# Designing a minibinder for an ExoP galactose-binding-like domain

How can a small helical protein grip a surface that mixes greasy side chains, charged groups and exposed backbone? Burying nonpolar groups pays, but each polar group stripped of water needs a new partner. This site, formed by strands and loops of an ExoP galactose-binding-like domain-containing protein from Alteromonadaceae, poses both demands.

Target sequence: MLYLSAIMRQSKNIVNFLLITSSLAVASISYANNPLTDYIVEGNPVSPWKLGLGNAFSWSEKVENQQGKTKKGNLSVTPTKRNKQGDAINVKWRGKYADSAWFSILTLNGHKVDISSVEDQAALNLEVRVHRYPNSIAKIGMRCNWKNECKSELPLNALIKNLPKDEWSNLTIPLNCFNQDGQFDFKNLTDIFMISTQGKMEFDIAATYLVGLPQGNTGCKKQ

Starting binder, 87 residues: SIVARFREAVEKIKDLKAFEKEVDKLLKEVEKKSKEERIEIYKEMLRIGKKNIKDSAALLVFLIKLSSYMKSSGLGSLYRRLLFGRS

Predicted complex (target, then binder):
């Protein structure tokens, strides 16, 4: 803006130039990512959030530079392309343990946030492109206080099957769907998502964030 | 103006529920404007709110309420672009 304010005092051409450049620059600066509501941007977790992988053979495997896999490779994350290479991740479950019914889990965690003020007004949104629908039990959950006793999981199968295959779309889940029994603690949210299946499933993720529910939409709140 | 009233509301946050109600009231007034006017007001409210709301709960309530109104106005993709700084 400093350069642009001097230019704005000059002429019509300078005013037009400033309008074009000012709106782009101001918009970029004003809208820096906020880890309270923005969790993955262009396939990258927003610090301090981190992606993790786990199953019965390996726990807390890291995803670094959009690359990671469980020890025996059942679940992997790799970079992929929405508009340019590396602006999304591919997540693939190979179904190696379907006969033993073992889950492999993708997690997004590493921080603790209080989003209780918007529990009934917001949804978790994932921008995804589905390549393979789950062929076995699949779940999406949240966890509070880093404790398995403070988790809530929903069936993912029907939600993901409603999405078009090989097309970018939104997987949108009202936050209060994770707290239908009143026991989930949104004051102490530690795991934005835990996505798992016992079988095969594959999708890309470009972004994960909170959005407001449409006016009048109460999500999963019935009473 | 709606923007001036919003700036004043941001400066005087004392009670989260009262702030939420005032934001809701202002956004309902924005809905009565033309599409071009709404877009400019939403952009300015977002700029002011992200810069000046210090309390995390108040900022969260504001961002979620704004996204709800923009989504209901057919401007959900604009909200996402403004949020992430992408075209």
């Amino acid at each position: 803006m400093l350069y642009l304010s001097a230019i704005m005092r000059q002429s019509k051409n300078i005013v037009n130039f400033l309008l074009i450049t000012s709106s782009l620059a101001v918009a970029s600066i004003s809208y820096a990512n906020n880890p309270l509501t923005d969790y993955i941007v262009e396939g990258n977790p927003v610090s301090p959030w981190k992606l993790g992988l786990g199953n019965a053979f390996s726990w807390s495997e890291k995803v670094e530079n959009q690359q990671g896999k469980t020890k025996k490779g059942n679940l992997s994350v790799t970079p992929t392309k929405r508009n340019k290479q590396g602006d999304a991740i591919n997540v693939k479950w190979r179904g190696k343990y379907a006969d033993s019914a073992w889950f492999s889990i993708l997690t997004l965690n590493g921080h603790k946030v209080d989003i209780s003020s918007v529990e009934d007004q917001a949804a978790l949104n994932l921008e995804v492109r589905v390549h393979r629908y789950p062929n076995s039990i699949a779940k999406i959950g949240m966890r509070c206080n880093w404790k398995n006793e403070c988790k809530s999981e929903l069936p993912l199968n029907a939600l993901i099957k409603n999405l078009p295959k090989d097309e970018w779309s939104n997987l949108t889940i009202p936050l209060n769907c994770f707290n239908q029994d009143g026991q989930f603690d949104f004051k102490n949210l530690t795991d934005i998502f835990m996505i798992s299946t016992q079988g095969k499933m594959e999708f890309d993720i470009a972004a994960t964030y909170l959005v407001g529910l449409p006016q009048g939409n109460t999500g999963c709140k019935k009473q | 103006s709606i923007v001036a009233r919003f700036r004043e509301a941001v400066e005087k946050i004392k009670d989260l529920k009262a702030f939420e109600k005032e934001v809701d009231k202002l956004l309902k007034e924005v809905e009565k404007k033309s599409k071009e006017e709404r877009i400019e007001i939403y952009k300015e409210m977002l700029r002011i709110g992200k810069k000046n709301i210090k309390d995390s709960a108040a900022l969260l309530v504001f961002l979620i309420k704004l996204s709800s109104y923009m989504k209901s106005s057919g401007l959900g993709s604009l909200y996402r672009r403004l949020l992430f700084g992408r075209s």

All structures, and all verdicts on whether binding rises, falls or holds, are computed rather than measured. Each mutant makes one replacement in the parent, the best binder so far, and is compared with it.

## Mutant 1: S67→A

Problem. Binder S67, in helix 4, hydrogen-bonds to the backbone of target G212. What does alanine do here?

Solution. The mutant ranks far lower and cannot be placed reliably on the target. Alanine removes only the hydroxyl, so that hydrogen bond is probably an anchor.

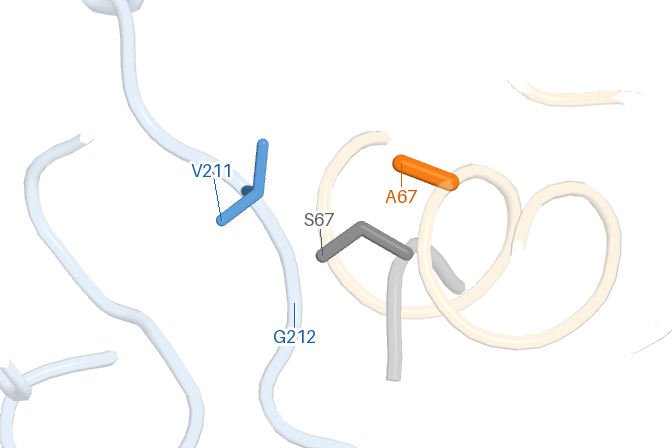
S67→A near target V211 and G212, with the old side chain gray, the new one orange and target residues blue. Dashes in these pictures mark polar contacts in a single prediction; the text goes by what most predictions agree on, which may be fewer bonds.

## Mutant 2: I64→K

Problem. Binder I64, in helix 4, nestles among target V118, Q121, A122, L210, V211 and G212. How does lysine fare?

Solution. It is predicted to be strongly deleterious, and no dependable binding mode emerges. Burying a charge in this largely nonpolar patch is the likely cost.

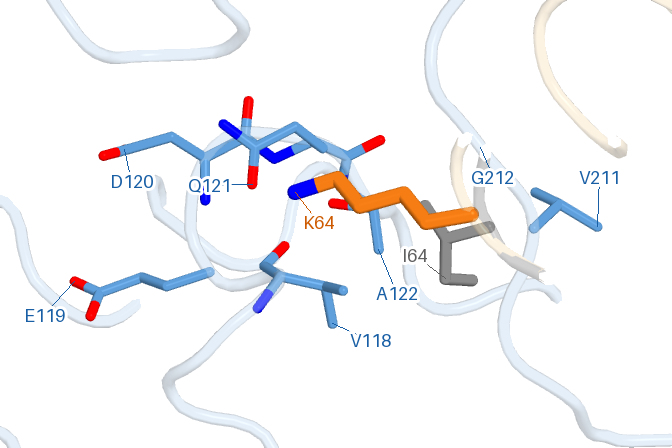
I64→K overlaid on the parent's pose, near target V118, Q121, A122 and V211.

## Mutant 3: L60→I

Problem. Binder L60, in helix 4, rests against target L36, I115 and V118. What follows from using its isomer?

Solution. The mutant is superior by the score and becomes the parent. I60 keeps target L36 and V118 and trades I115 for T37, while binder S72 settles against target Q215. Branching nearer the backbone may fit this patch better while preserving hydrophobicity.

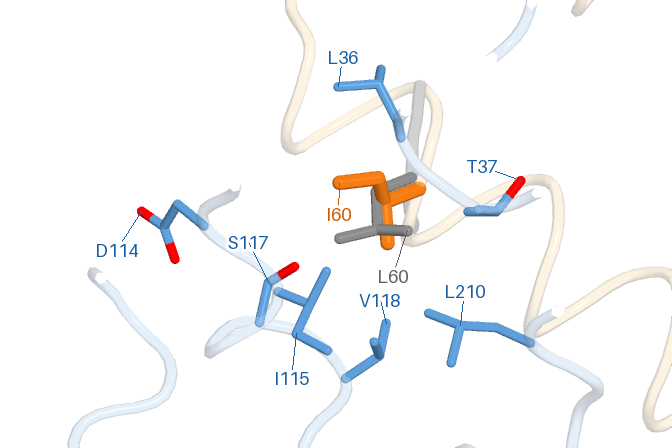
L60→I with target L36, T37, I115 and V118.

## Mutant 4: Y69→L

Problem. Binder Y69, in helix 4, lies against target Q215. How does leucine compare?

Solution. Leucine is expected to reduce affinity sharply. It finds no lasting contact, and the binder shifts: I64 leaves target Q121 and V211, and S67 loses its bond to target G212. New contacts with target L36, T37 and I115 apparently cannot compensate, suggesting that tyrosine helps align the helix.

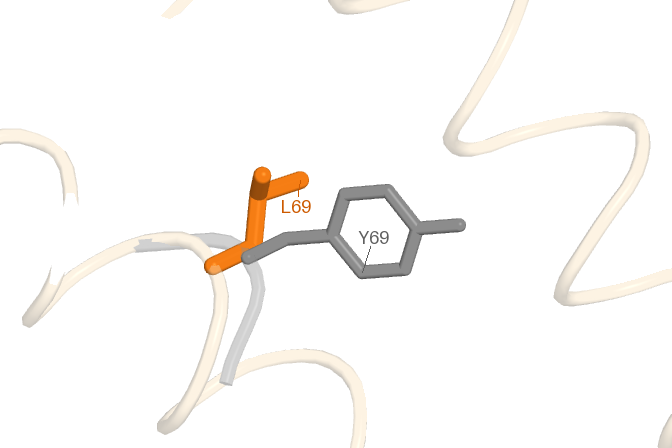
Y69→L, with the parent overlaid on the mutant's pose.

## Mutant 5: R80→M

Problem. Binder R80, in helix 5, forms a salt bridge with target E127 but lies near the like-charged target R82. What does an uncharged side chain do?

Solution. Methionine is far inferior by the score, and the binder's placement becomes uncertain. The attraction to target E127 probably outweighs any repulsion from R82.

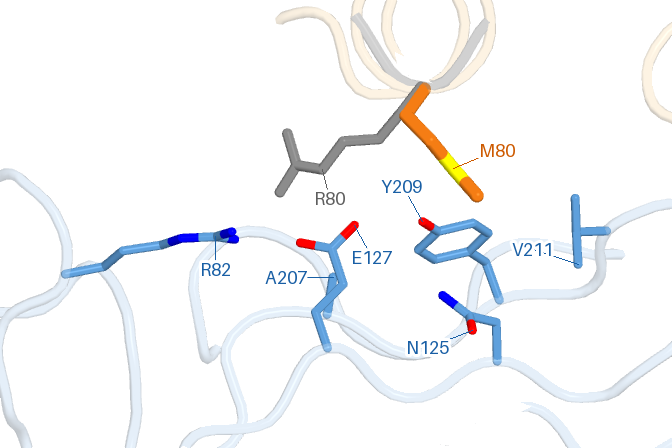
R80→M overlaid on the parent's pose, near target R82, E127 and Y209.

## Mutant 6: S72→I

Problem. Binder S72, in helix 4, touches target Q215 and hydrogen-bonds to its backbone. What happens with isoleucine?

Solution. The design ranks much lower. I72 has no stable partner, and the binder moves, gaining an F84 contact with target Y31 but losing the S67 hydrogen bond and some I64 packing. This spot seems to need serine's small, hydrogen-bonding side chain.

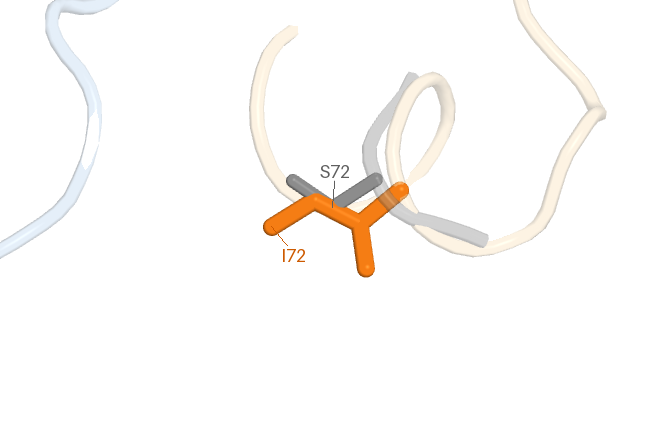
S72→I, with the parent overlaid on the mutant's pose.

## Mutant 7: K50→E

Problem. Binder K50, in helix 3, only grazes target Y31. What does reversing its charge do?

Solution. A large loss of affinity is expected, with no trustworthy pose. So light a contact does not explain this, though repulsion from the site's acidic residues might contribute.

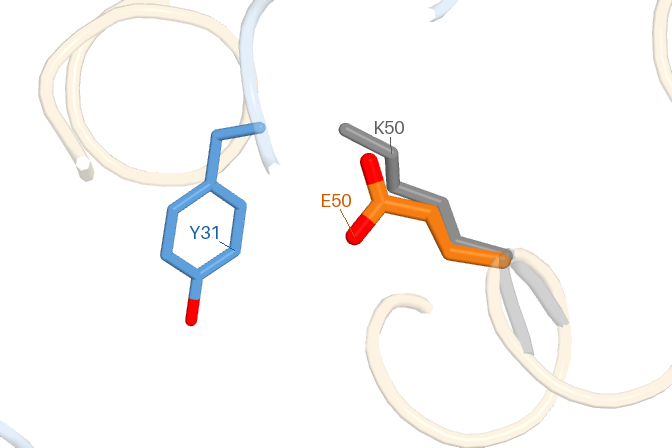
K50→E overlaid on the parent's pose, near target Y31.

## Mutant 8: S68→V

Problem. Binder S68, in helix 4, sits against target G212 and hydrogen-bonds to target Q215 and the L213 backbone. How does valine fare?

Solution. Valine is predicted to be highly deleterious, leaving the complex ill-defined. Its side chain cannot form hydrogen bonds, and its branch may crowd the target loop.

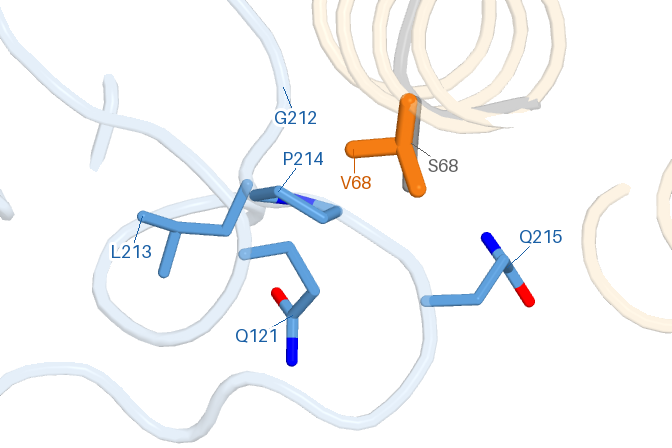
S68→V overlaid on the parent's pose, near target G212, L213 and Q215.

## Mutant 9: R80→H

Problem. Binder R80 pairs with target E127, close to target R82. What does the polar ring of histidine do there?

Solution. This mutant ranks far below the parent and has no reliable placement. Histidine is shorter and mostly uncharged at neutral pH, so, like methionine, it probably cannot sustain the salt bridge.

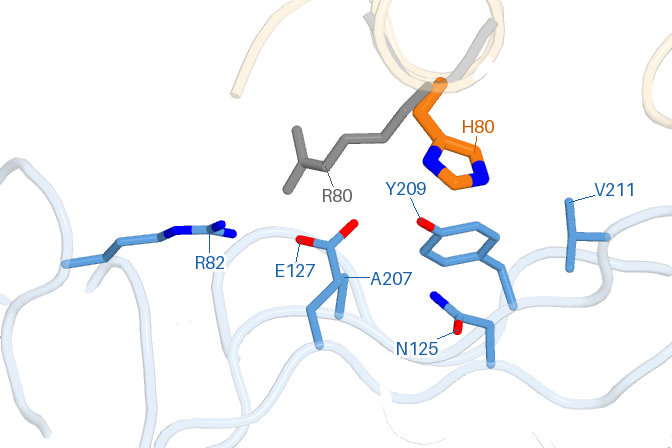
R80→H overlaid on the parent's pose, near target R82, E127 and Y209.

## Mutant 10: L59→N

Problem. Binder L59, in helix 4, brushes target N34 and L36. What is the effect of a polar amide?

Solution. By the score, asparagine is greatly inferior. Only the faint touch on target N34 remains. That small change hardly explains the result, and asparagine's poor helix propensity may matter more.

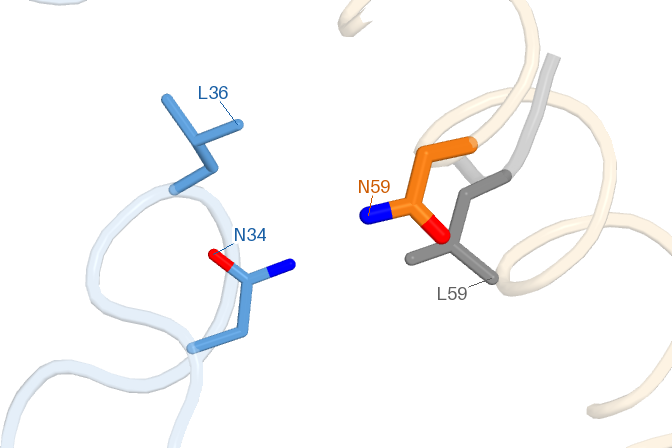
L59→N with target N34 and L36.

## Mutant 11: K43→Y

Problem. Binder K43, in helix 3, makes no persistent target contact. What does an aromatic ring do here?

Solution. The replacement is expected to reduce affinity greatly. Y43 meets target L18 and the pose changes, so the new contact may come at the expense of a better overall fit.

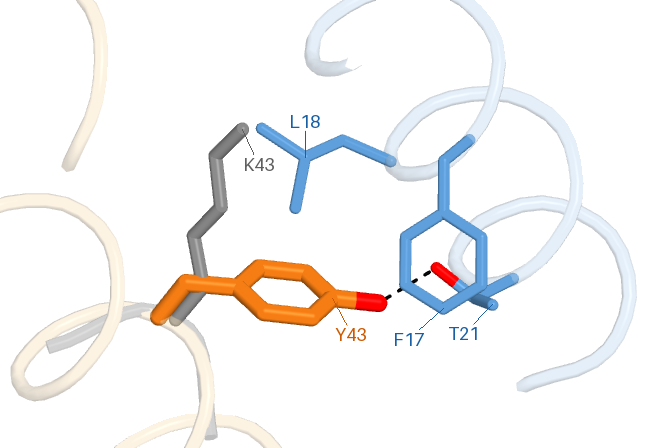
K43→Y near target F17, L18 and T21, with the parent overlaid on the mutant's pose.

## Mutant 12: R86→S

Problem. Binder R86, in the terminal loop, forms a salt bridge with target E42 in the starting design but only skims it in the parent. How does serine compare?

Solution. Serine is predicted to be beneficial and is carried forward. S86 has no regular target partner, and binder R80 loses its packing against target E127. These contacts do not explain the gain; perhaps a long, loosely paired arginine is a liability here.

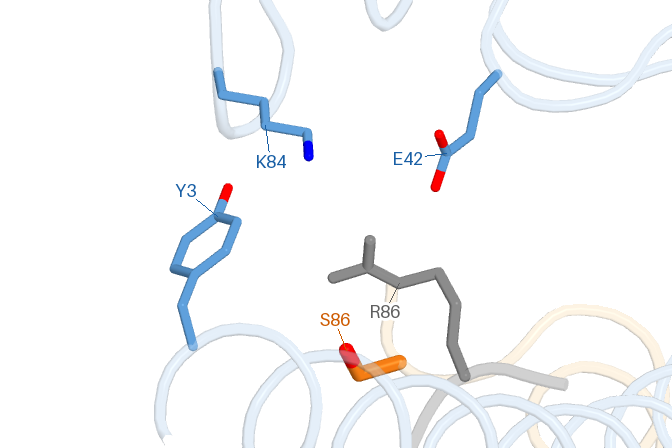
R86→S with target Y3, E42 and K84.

## Mutant 13: K71→I

Problem. Binder K71, in helix 4, lightly touches target V211 and G212. What happens with isoleucine?

Solution. The mutant ranks higher and becomes the parent. I71 now presses against target V211, plausibly extending the hydrophobic contact made by binder I64 on the same helix face.

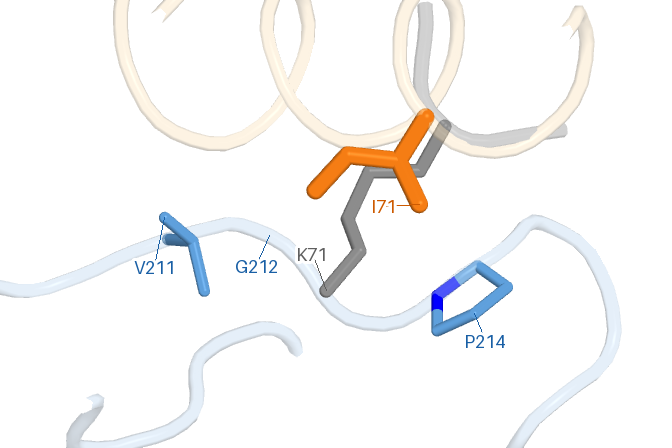
K71→I with target V211, G212 and P214.

## Mutant 14: A57→S

Problem. Binder A57, in helix 4, just reaches target S117. What does adding a hydroxyl do?

Solution. The replacement is predicted to be about neutral and is not kept. S57 still only grazes target S117, so the hydroxyl seems to add little.

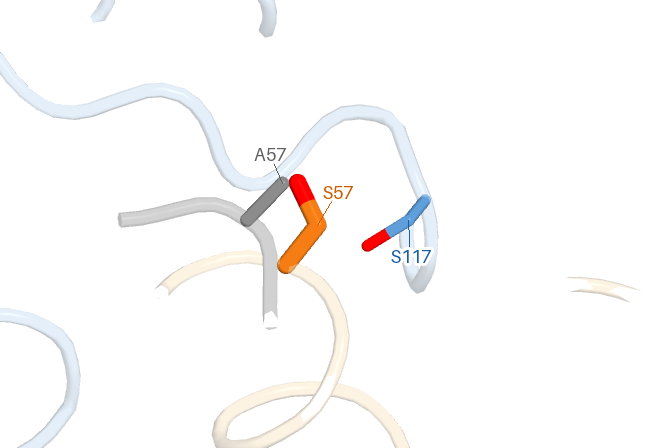
A57→S with target S117.

## Mutant 15: S87→L

Problem. The binder's C-terminal S87 makes a glancing contact with target N83. How does leucine fare?

Solution. The two designs rank about equally, and the parent stays. L87 leans on target E42, while binder L46 loses contact with target Y31. These changes may cancel, or the chain end may matter little.

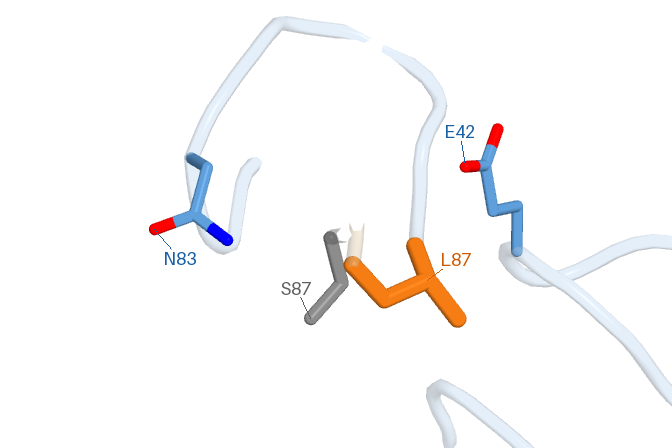
S87→L with target E42 and N83.

## Mutant 16: S72→P

Problem. Binder S72 contacts target Q215 and bonds to its backbone. What does proline do here?

Solution. Proline is far inferior by the score. It rests on target P214, and binder F84 reaches target A207, but three hydrogen bonds go: binder S72 and Y69 to target Q215, and binder S68 to target L213. Binder L46 also leaves target Y31. As with isoleucine, the missing hydroxyl probably matters, and proline may also distort the helix.

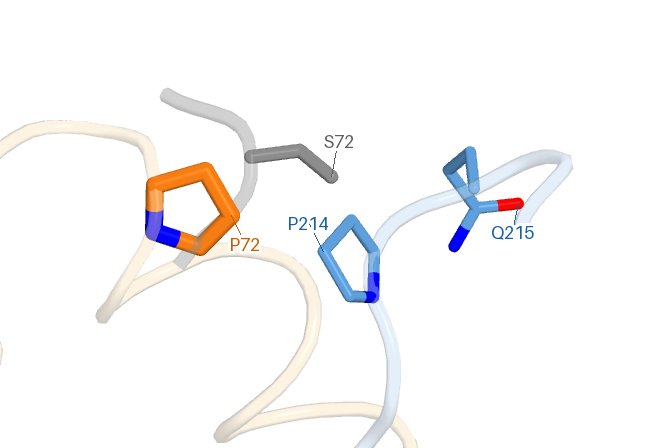
S72→P with target P214 and Q215.

## Mutant 17: L46→N

Problem. Binder L46, in helix 3, lies against target Y31. How does asparagine compare?

Solution. It is predicted to be severely deleterious. N46 holds no lasting contact, and binder K50 loses a hydrogen bond to the backbone of target A32. Leucine's nonpolar contact with the ring probably keeps helix 3 in place.

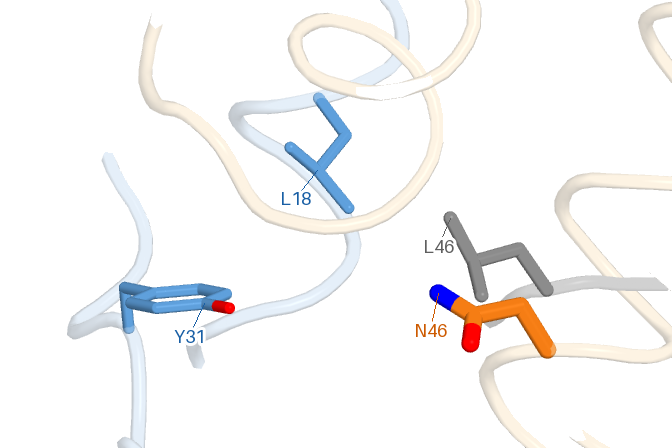
L46→N with target L18 and Y31.

## What this target wants

The best design carries L60→I, R86→S and K71→I. It ranks far higher than the start, and its interface is predicted with confidence.

Final binder: SIVARFREAVEKIKDLKAFEKEVDKLLKEVEKKSKEERIEIYKEMLRIGKKNIKDSAALIVFLIKLSSYMISSGLGSLYRRLLFGSS

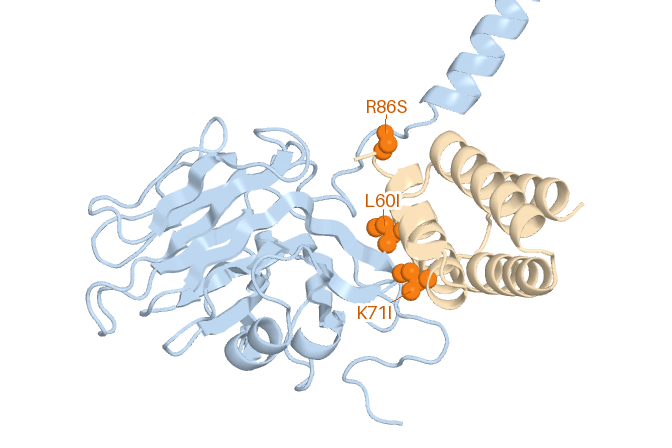
The final complex, with the target pale blue, the binder pale orange and side chains that differ from the start as orange spheres.

The predictions favor a helix 4 that does two jobs. Its isoleucines 60, 64 and 71 cover the target's nonpolar surface around L36, V118 and V211. Its serines 67, 68 and 72, with Y69, hydrogen-bond to the target stretch from G212 to Q215, largely through the target's backbone.

Around that helix, they favor nonpolar binder L46 and positive K50 beside target Y31, leucine at binder position 59, and a long cation, R80, opposite target E127. Binder F84 covers target D38, V41 and Y209, though no mutant tests it. At the binder's edges, serine is preferred to arginine at 86, and positions 57 and 87 tolerate the replacements tried.

The predictions argue against putting charge in the hydrophobic patch, removing the hydrogen-bonding hydroxyls, giving up the R80 salt bridge, or adding tyrosine at binder position 43. A faint contact is no guarantee that a residue is free to change.